A binder for this site on a bacterial sulfate adenylyltransferase faces a mixed chemical problem. The surface offers aromatic and aliphatic side chains, charges of both signs and exposed backbone, and covering a polar group costs energy unless the binder replaces the water it displaces.

Target sequence: MLIAQYGLSKINFNEKLFEAMKSKYGDDAEGRAREWQALINEHMNEELEEQLFAVNKFFNQHEFVNDVSQWGASDYWATPTEFIGHNAGDCEDFVIAKYFTLLEMGVSNDKLRLMYVTATRPTRQAHMVLAYYEQPNSVPLVLDNINRRILPASKRRDLIPIFSFNGDGLWLAKSQGRGRKVQKGGQNSMWVDLNKRMQEELK

Starting nanobody: QVQLVESGGGLVQPRGSLRLSCAASGFNVSKFLMSWYRQAPGKEREMVSTINVQFGLINYSDSVKGRFTISRDNAKNTVYLHMNSLKPEDTAVYYCNALLSGYEPWGQGTQVTVSS

Computed backbone of the complex, before any changes:
Amino acid sequence: MLIAQYGLSKINFNEKLFEAMKSKYGDDAEGRAREWQALINEHMNEELEEQLFAVNKFFNQHEFVNDVSQWGASDYWATPTEFIGHNAGDCEDFVIAKYFTLLEMGVSNDKLRLMYVTATRPTRQAHMVLAYYEQPNSVPLVLDNINRRILPASKRRDLIPIFSFNGDGLWLAKSQGRGRKVQKGGQNSMWVDLNKRMQEELK
Amino acid sequence: QVQLVESGGGLVQPRGSLRLSCAASGFNVSKFLMSWYRQAPGKEREMVSTINVQFGLINYSDSVKGRFTISRDNAKNTVYLHMNSLKPEDTAVYYCNALLSGYEPWGQGTQVTVSS
Repeated sequence: MLIAQYGLSKINFNEKLFEAMKSKYGDDAEGRAREWQALINEHMNEELEEQLFAVNKFFNQHEFVNDVSQWGASDYWATPTEFIGHNAGDCEDFVIAKYFTLLEMGVSNDKLRLMYVTATRPTRQAHMVLAYYEQPNSVPLVLDNINRRILPASKRRDLIPIFSFNGDGLWLAKSQGRGRKVQKGGQNSMWVDLNKRMQEELK
Repeated sequence: QVQLVESGGGLVQPRGSLRLSCAASGFNVSKFLMSWYRQAPGKEREMVSTINVQFGLINYSDSVKGRFTISRDNAKNTVYLHMNSLKPEDTAVYYCNALLSGYEPWGQGTQVTVSS
């Protein structure tokens, strides 16, 4: 006889998080943070394609700030809550927020990479996108804040990979394959600091 | 105003050494992907080395690995290419490049000639 299994536990952020969001960023930010929790809970056990679409759509509603005159970008990576609080960020803020949200939805870390690329349109420039690999050798699906369609990398020839990373390491791009691993996880101080700040926020 | 200025090129004997410099202004070299490229006559421009301090990234093309070293001096906002064991095939114009938000500036280039 099969025993009915209840689903995975819903996440329930501490009310102190929402209170802090309201105090620091205002009522609209608190609302976005509650929508973020609802997004994770609504999609936690859905098919992957629905998870990718929902996450990409939610974060792509935030304002993209790309000030061409701004040099010496901050050496600080925003947590998802800080990004949601500001309702705005640059390309890495989008990618970081999408990455961690998909992890919370149960997408495996080994299927996700934050990918640093040269974008060739309209001009050659730095950009970051999130890559999803169904299998290690798959052509990844690309989640991008600029081109909001989720497309395989083979249809994103406007993006030239340079390197990618996740919690397990950092890989240099190659002409074929997933790239060559050149760092173990936990070696990037900004990544470690980001994760530490996230843990503090969610307590 | 963003500017990249290369220097340190010249004529050198085989197995000699040179240090190229790329002095940057208008942005912090430690926060962006900085690269050395080279272009020999009649050939496509090719990557030689890249550095991004923020990510702890250093990479070399296979043709220069073990012979060239990329580094930076944050106080001078300058990226270096230390070239050792030079070969005639290293003869090229060497360019400094930065990948910024919004565009990708290039320096004017510096000529390296390895006699044979």

Residues are numbered sequentially along each chain, not by an antibody scheme. Each step mutates the parent, meaning the best nanobody so far. All structures and outcomes here are computed predictions, not measurements.

We begin with Gly26Leu + Glu104Thr. The binder's Gly26 only grazes target Trp71, while Glu104 in CDR3 meets target Arg124 through packing, a salt bridge and a backbone hydrogen bond. The variant's predicted hold on the target is far weaker, and no reliable binding mode emerges. Threonine cannot supply the salt bridge, a likely cost, though Leu26 may contribute.

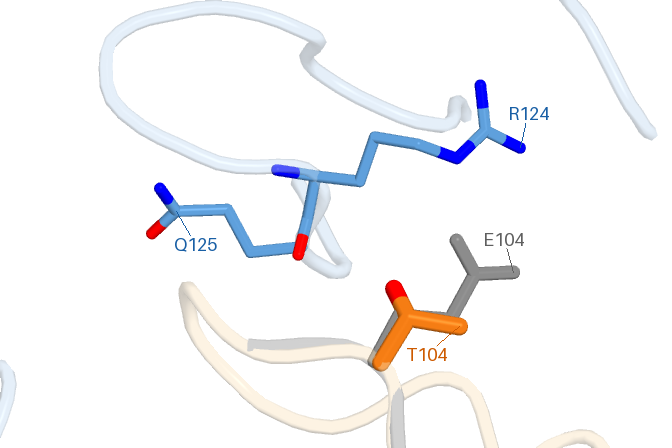
Glu104Thr, overlaid on the parent's pose near Arg124 and Gln125, with the old side chain gray, the new one orange and target residues blue. Only one of the repeated predictions is pictured each time, with dashes for its possible hydrogen bonds; some don't hold up in repeat predictions, and the text doesn't count them.

The next step is Phe55Leu + Leu57Ile + Leu100Met + Gly102Gln. In CDR2, Phe55 lies against target Trp77, Tyr116, Phe163 and Phe165, and Leu57 against Phe163 and Leu172. In CDR3, Leu100 touches target Trp71, and the backbones of Leu100 and Gly102 bond to Ala126 and Thr123, respectively. Next to the parent, this variant is predicted to bind far worse. It finds no convincing placement. Removing a ring from an aromatic cluster is one plausible cause among several.

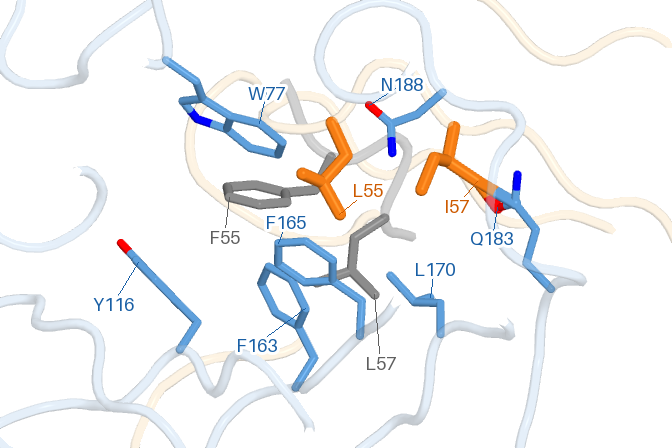
Phe55Leu and Leu57Ile, with target Trp77, Tyr116, Phe163 and Phe165.

Leu99Ser + Tyr103His alters CDR3, where Leu99 rests on target Thr118, Gln125 and Ala126, and Tyr103 on Trp71. The computed verdict is a large loss, with the pose left uncertain. Both replacements are smaller and more polar, so they probably bury less nonpolar surface.

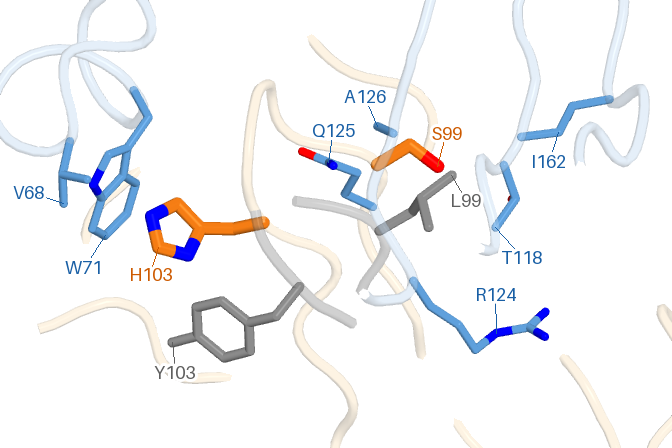
Leu99Ser and Tyr103His, with target Trp71, Thr118, Gln125 and Ala126.

Phe27Leu + Leu100Tyr changes two binder neighbors of target Trp71: Phe27 brushes it and Leu100 packs against it. The modelled grip is much weaker, and the complex cannot be placed with confidence. Tyrosine might disturb the backbone bond from position 100 to target Ala126, or losing Phe27 might reshape CDR1.

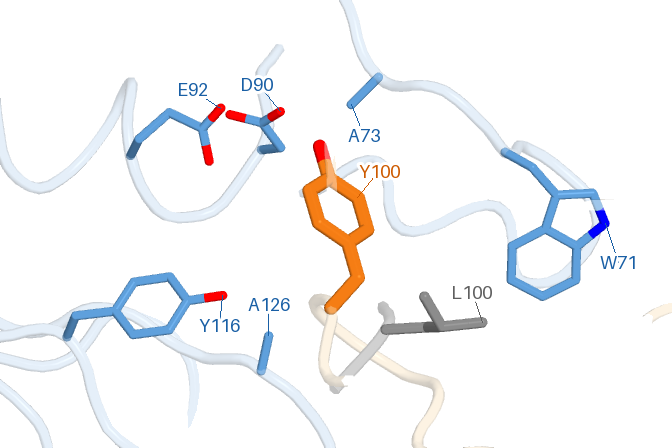
Leu100Tyr, overlaid on the parent's pose near target Trp71 and Ala126.

In Leu33Phe + Tyr103Ile, the original binder residues contact target Ile162 and Trp71, respectively. The variant is expected to bind far less well than the parent and has no dependable pose. A rigid ring may fit poorly beside Ile162, but the two mutations cannot be separated.

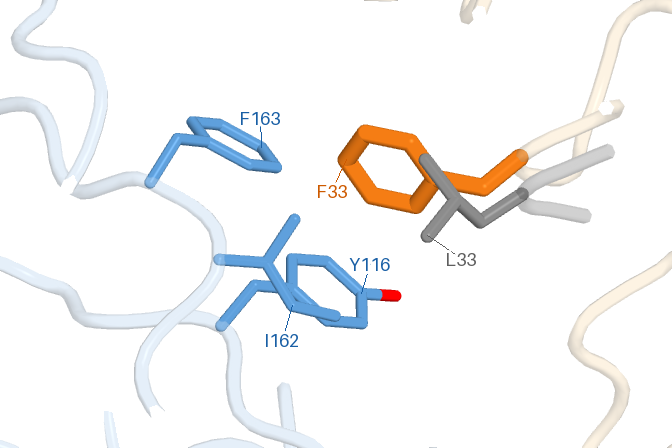
Leu33Phe, with target Tyr116, Ile162 and Phe163.

Now consider Phe27Ile + Gln54Met + Leu99Val + Tyr103Met. Gln54 in CDR2 hydrogen-bonds to the backbone of target Ser74 and lies on Met190. Phe27 and Tyr103 adjoin target Trp71, and Leu99 covers Thr118, Gln125 and Ala126. The prediction is a heavy loss, without a trustworthy complex. Methionine lacks glutamine's hydrogen-bonding amide and valine lacks leucine's reach, either of which could matter.

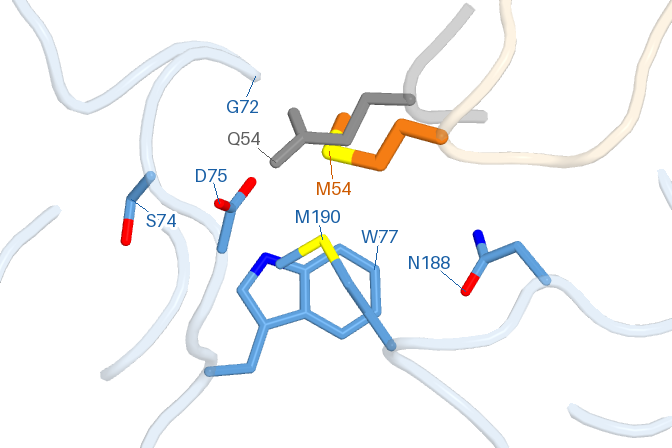
Gln54Met, with target Ser74, Asp75 and Met190.

Phe32Asn + Gly102Gln replaces a CDR1 ring that skims target Trp71 and a glycine whose backbone bonds to target Thr123. The predicted hold is stronger, and this variant becomes the parent. Asn32 makes no persistent contact, whereas Gln102 keeps the Thr123 bond, packs on target Val68 and hydrogen-bonds to the backbone of Asn66. These additions may explain the gain, and they suggest that the other mutations drove the earlier loss involving Gln102.

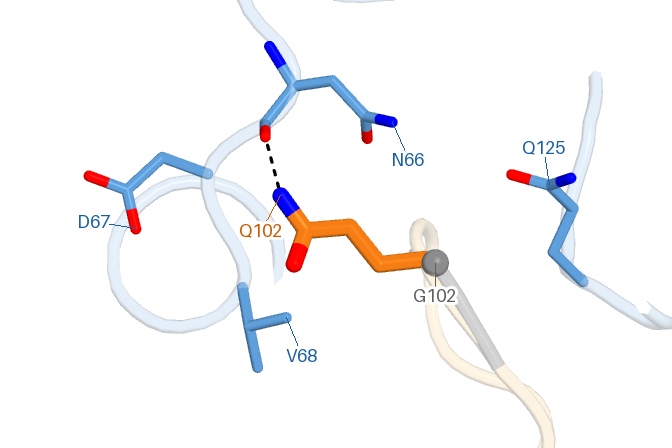
Gly102Gln, with target Asn66, Asp67 and Val68.

Next comes Gln54Arg + Tyr103Gly. In this parent, Gln54 lies on target Met190 and bonds through its backbone to Asn188, while Tyr103 only skirts Thr123, Arg124 and Gln125. The variant is predicted to bind better and is carried forward. Arg54 retains those contacts and adds a salt bridge to target Glu92. Gly103 hardly touches the target, and backbone bonds from Gln102 to Thr123 and from Glu104 to Arg124 disappear. The new charge pair plausibly outweighs them, though glycine may also help the loop settle.

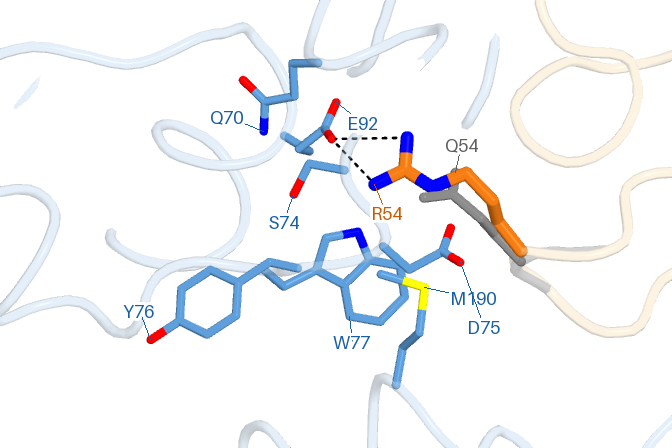
Gln54Arg, with target Asp75, Glu92 and Met190.

Asn28His + Asn59Tyr + Leu99Gln + Glu104Tyr spans all three loops. Asn28 grazes target Gly72, Asn59 rests on Leu172, Leu99 covers Thr118, Gln125 and Ala126, and Glu104 pairs with Arg124. The computed result is a large loss, with no well-defined pose. Making position 99 polar and removing the charge at 104 are both reasonable suspects.

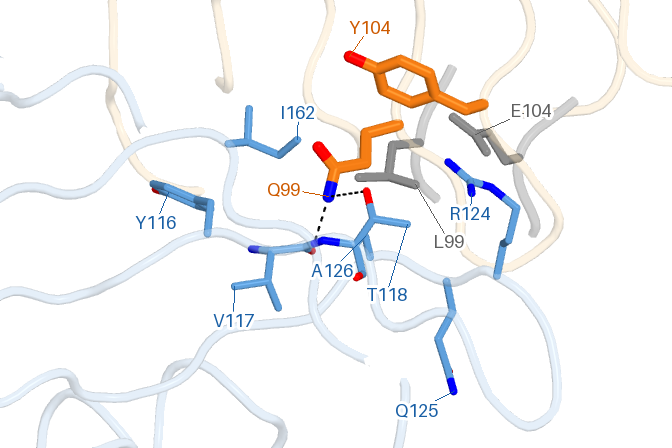
Leu99Gln and Glu104Tyr, with target Thr118, Arg124, Gln125 and Ala126.

Asn28Pro + Asn52Phe + Ser101Lys + Gln102Gly replaces lightly engaged residues. Asn28 is near target Gly72, Asn52 near Tyr116 and Phe163, Ser101 near Asn66, Gln125 and Ala126, and Gln102 now just brushes Asn66, Val68 and Gln125. The modelled hold strengthens, giving a new parent. Pro28 packs on Gly72, Phe52 lies against Tyr116 and Phe163, and Lys101 forms salt bridges with target Asp90 and Glu92. Gly102 stays marginal. The binder's Arg54 now engages target Ser74 and Asp75, and its Lys31 bonds to the Gly72 backbone, though Phe55 loses a backbone bond to Asn188. Added aromatic packing and charge pairing probably share the credit.

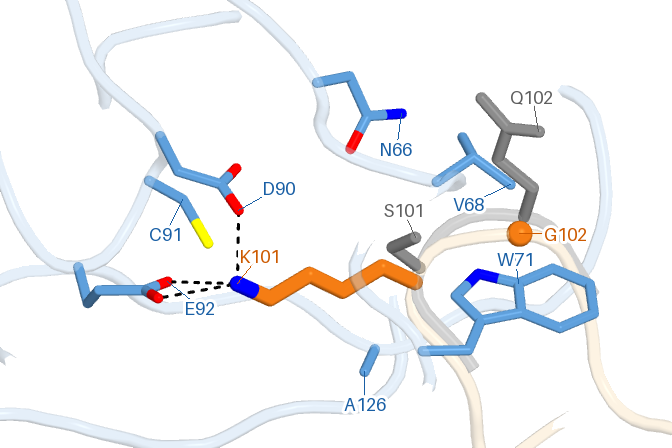
Ser101Lys and Gln102Gly, with target Val68, Asp90 and Glu92.

In Phe55Val + Leu99Tyr, the outgoing Phe55 contacts target Trp77, Phe163, Phe165 and Leu170, and Leu99 contacts Thr118, Gln125 and Ala126. Predicted binding is far worse than the parent's. Val55 reaches target Asn188 but misses Phe165. Tyr99 leaves leucine's partners for Ile162, which the binder's Leu33 gives up, and Lys31 loses its bonds to the target backbone at Gly72 and Ala73. The larger ring seems to displace its neighbors.

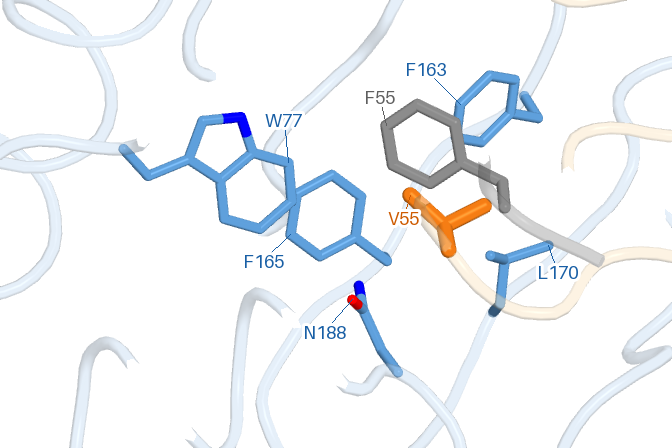
Phe55Val, with target Trp77, Phe163, Phe165 and Leu170.

Gly26Trp + Arg54Lys changes a glycine with no lasting contact and an arginine that engages target Ser74, Asp75 and Met190. The computed verdict is roughly neutral, so the parent stays. Trp26 merely grazes target Trp71. Lys54 keeps Met190 and pairs with Glu92 instead of Asp75, suggesting that a long cationic side chain can use either acid.

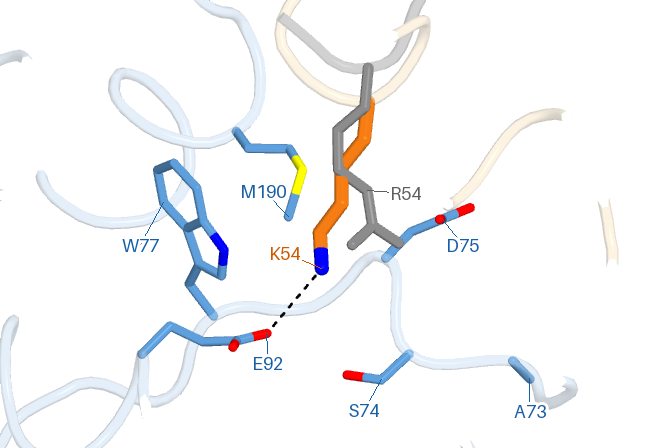
Arg54Lys, with target Ser74, Asp75, Glu92 and Met190.

Leu57Val + Leu99Phe replaces the leucine on target Phe163 and Leu172 and the one on Thr118, Gln125 and Ala126. The predicted hold is far weaker. Val57 shifts to target Leu170 and Val182, while Phe99 keeps Ala126 but otherwise moves to Tyr116, Val117 and Ile162. Again Leu33 loses Ile162 and Lys31 loses its bonds to Gly72 and Ala73. That this happens with both rings at position 99 points to crowding there.

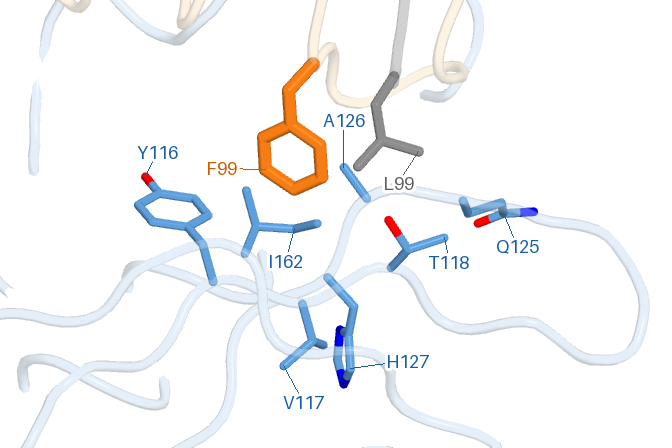
Leu99Phe, with target Tyr116, Val117, Ala126 and Ile162.

Lys101Gly + Gly103Tyr alters the lysine paired with target Asp90 and Glu92 and a glycine scarcely touching Arg124 and Gln125. The variant is expected to bind far worse than the parent. Neither new residue makes more than glancing contact. Binder Gly102 regains its bond to Thr123, but the links from Lys31 to Gly72, Arg54 to Asp75 and Phe55 to Gln183 go. Losing the lysine's salt bridges is the likeliest cause, although the restored tyrosine may contribute.

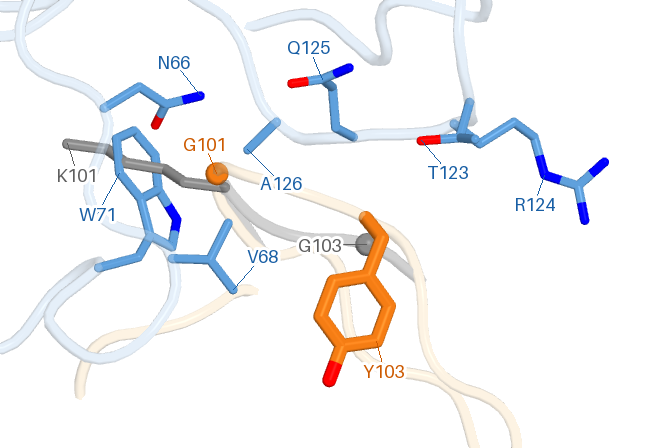
Lys101Gly and Gly103Tyr, with target Val68, Trp71, Arg124 and Gln125.

Phe55Val + Leu57Tyr changes the CDR2 pair that covers target Trp77, Phe163, Phe165, Leu170 and Leu172. The prediction is a loss, though a milder one. Tyr57 keeps leucine's partners and adds target Ile162 and Leu170. Val55 touches Asn188 but gives up Phe165, Leu170 and its backbone bond to Gln183. Broader packing at 57 apparently cannot replace the ring at 55.

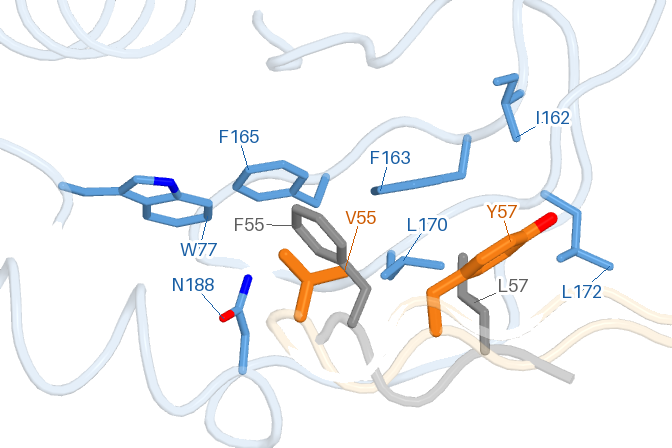
Phe55Val and Leu57Tyr, with target Trp77, Phe163, Phe165, Leu170 and Leu172.

The best design carries Asn28Pro + Phe32Asn + Asn52Phe + Gln54Arg + Ser101Lys + Tyr103Gly, with position 102 back to glycine. It is predicted to bind far better than the start, with a confidently modelled interface.

Final nanobody: QVQLVESGGGLVQPRGSLRLSCAASGFPVSKNLMSWYRQAPGKEREMVSTIFVRFGLINYSDSVKGRFTISRDNAKNTVYLHMNSLKPEDTAVYYCNALLKGGEPWGQGTQVTVSS

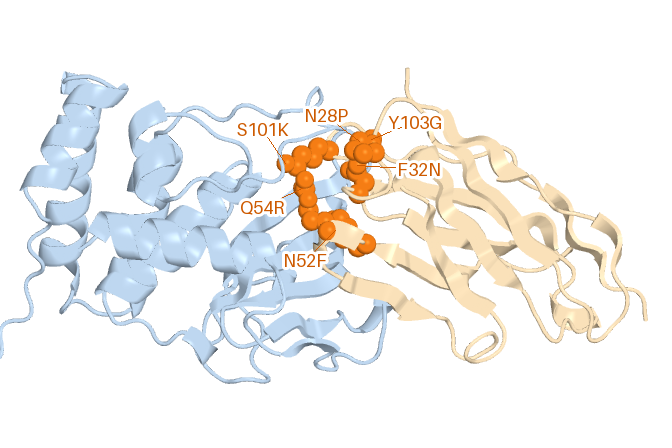
The final complex, with the target pale blue, the binder pale orange and side chains that differ from the start as orange spheres.

The predictions favor a hydrophobic CDR2 face, with binder Phe52, Phe55 and Leu57 covering the target's aromatic patch around Phe163. They favor matched charges nearby: arginine or lysine at binder position 54 for target Asp75 or Glu92, lysine at 101 for Asp90 and Glu92, and glutamate at 104 for Arg124. Binder Leu99 and Leu100 hold CDR3 against the target strand at Ala126. In CDR1, Pro28 and Lys31 meet the target's Gly72 loop and Leu33 meets Ile162, while CDR3 positions 102 and 103 need no side chain.

The changes to avoid are shrinking Phe55, removing the charge at 101 or 104, and replacing Leu99, where smaller, polar and aromatic substitutes all accompany large predicted losses. Because every step combines mutations, these preferences are inferences from the contacts and from recurring patterns.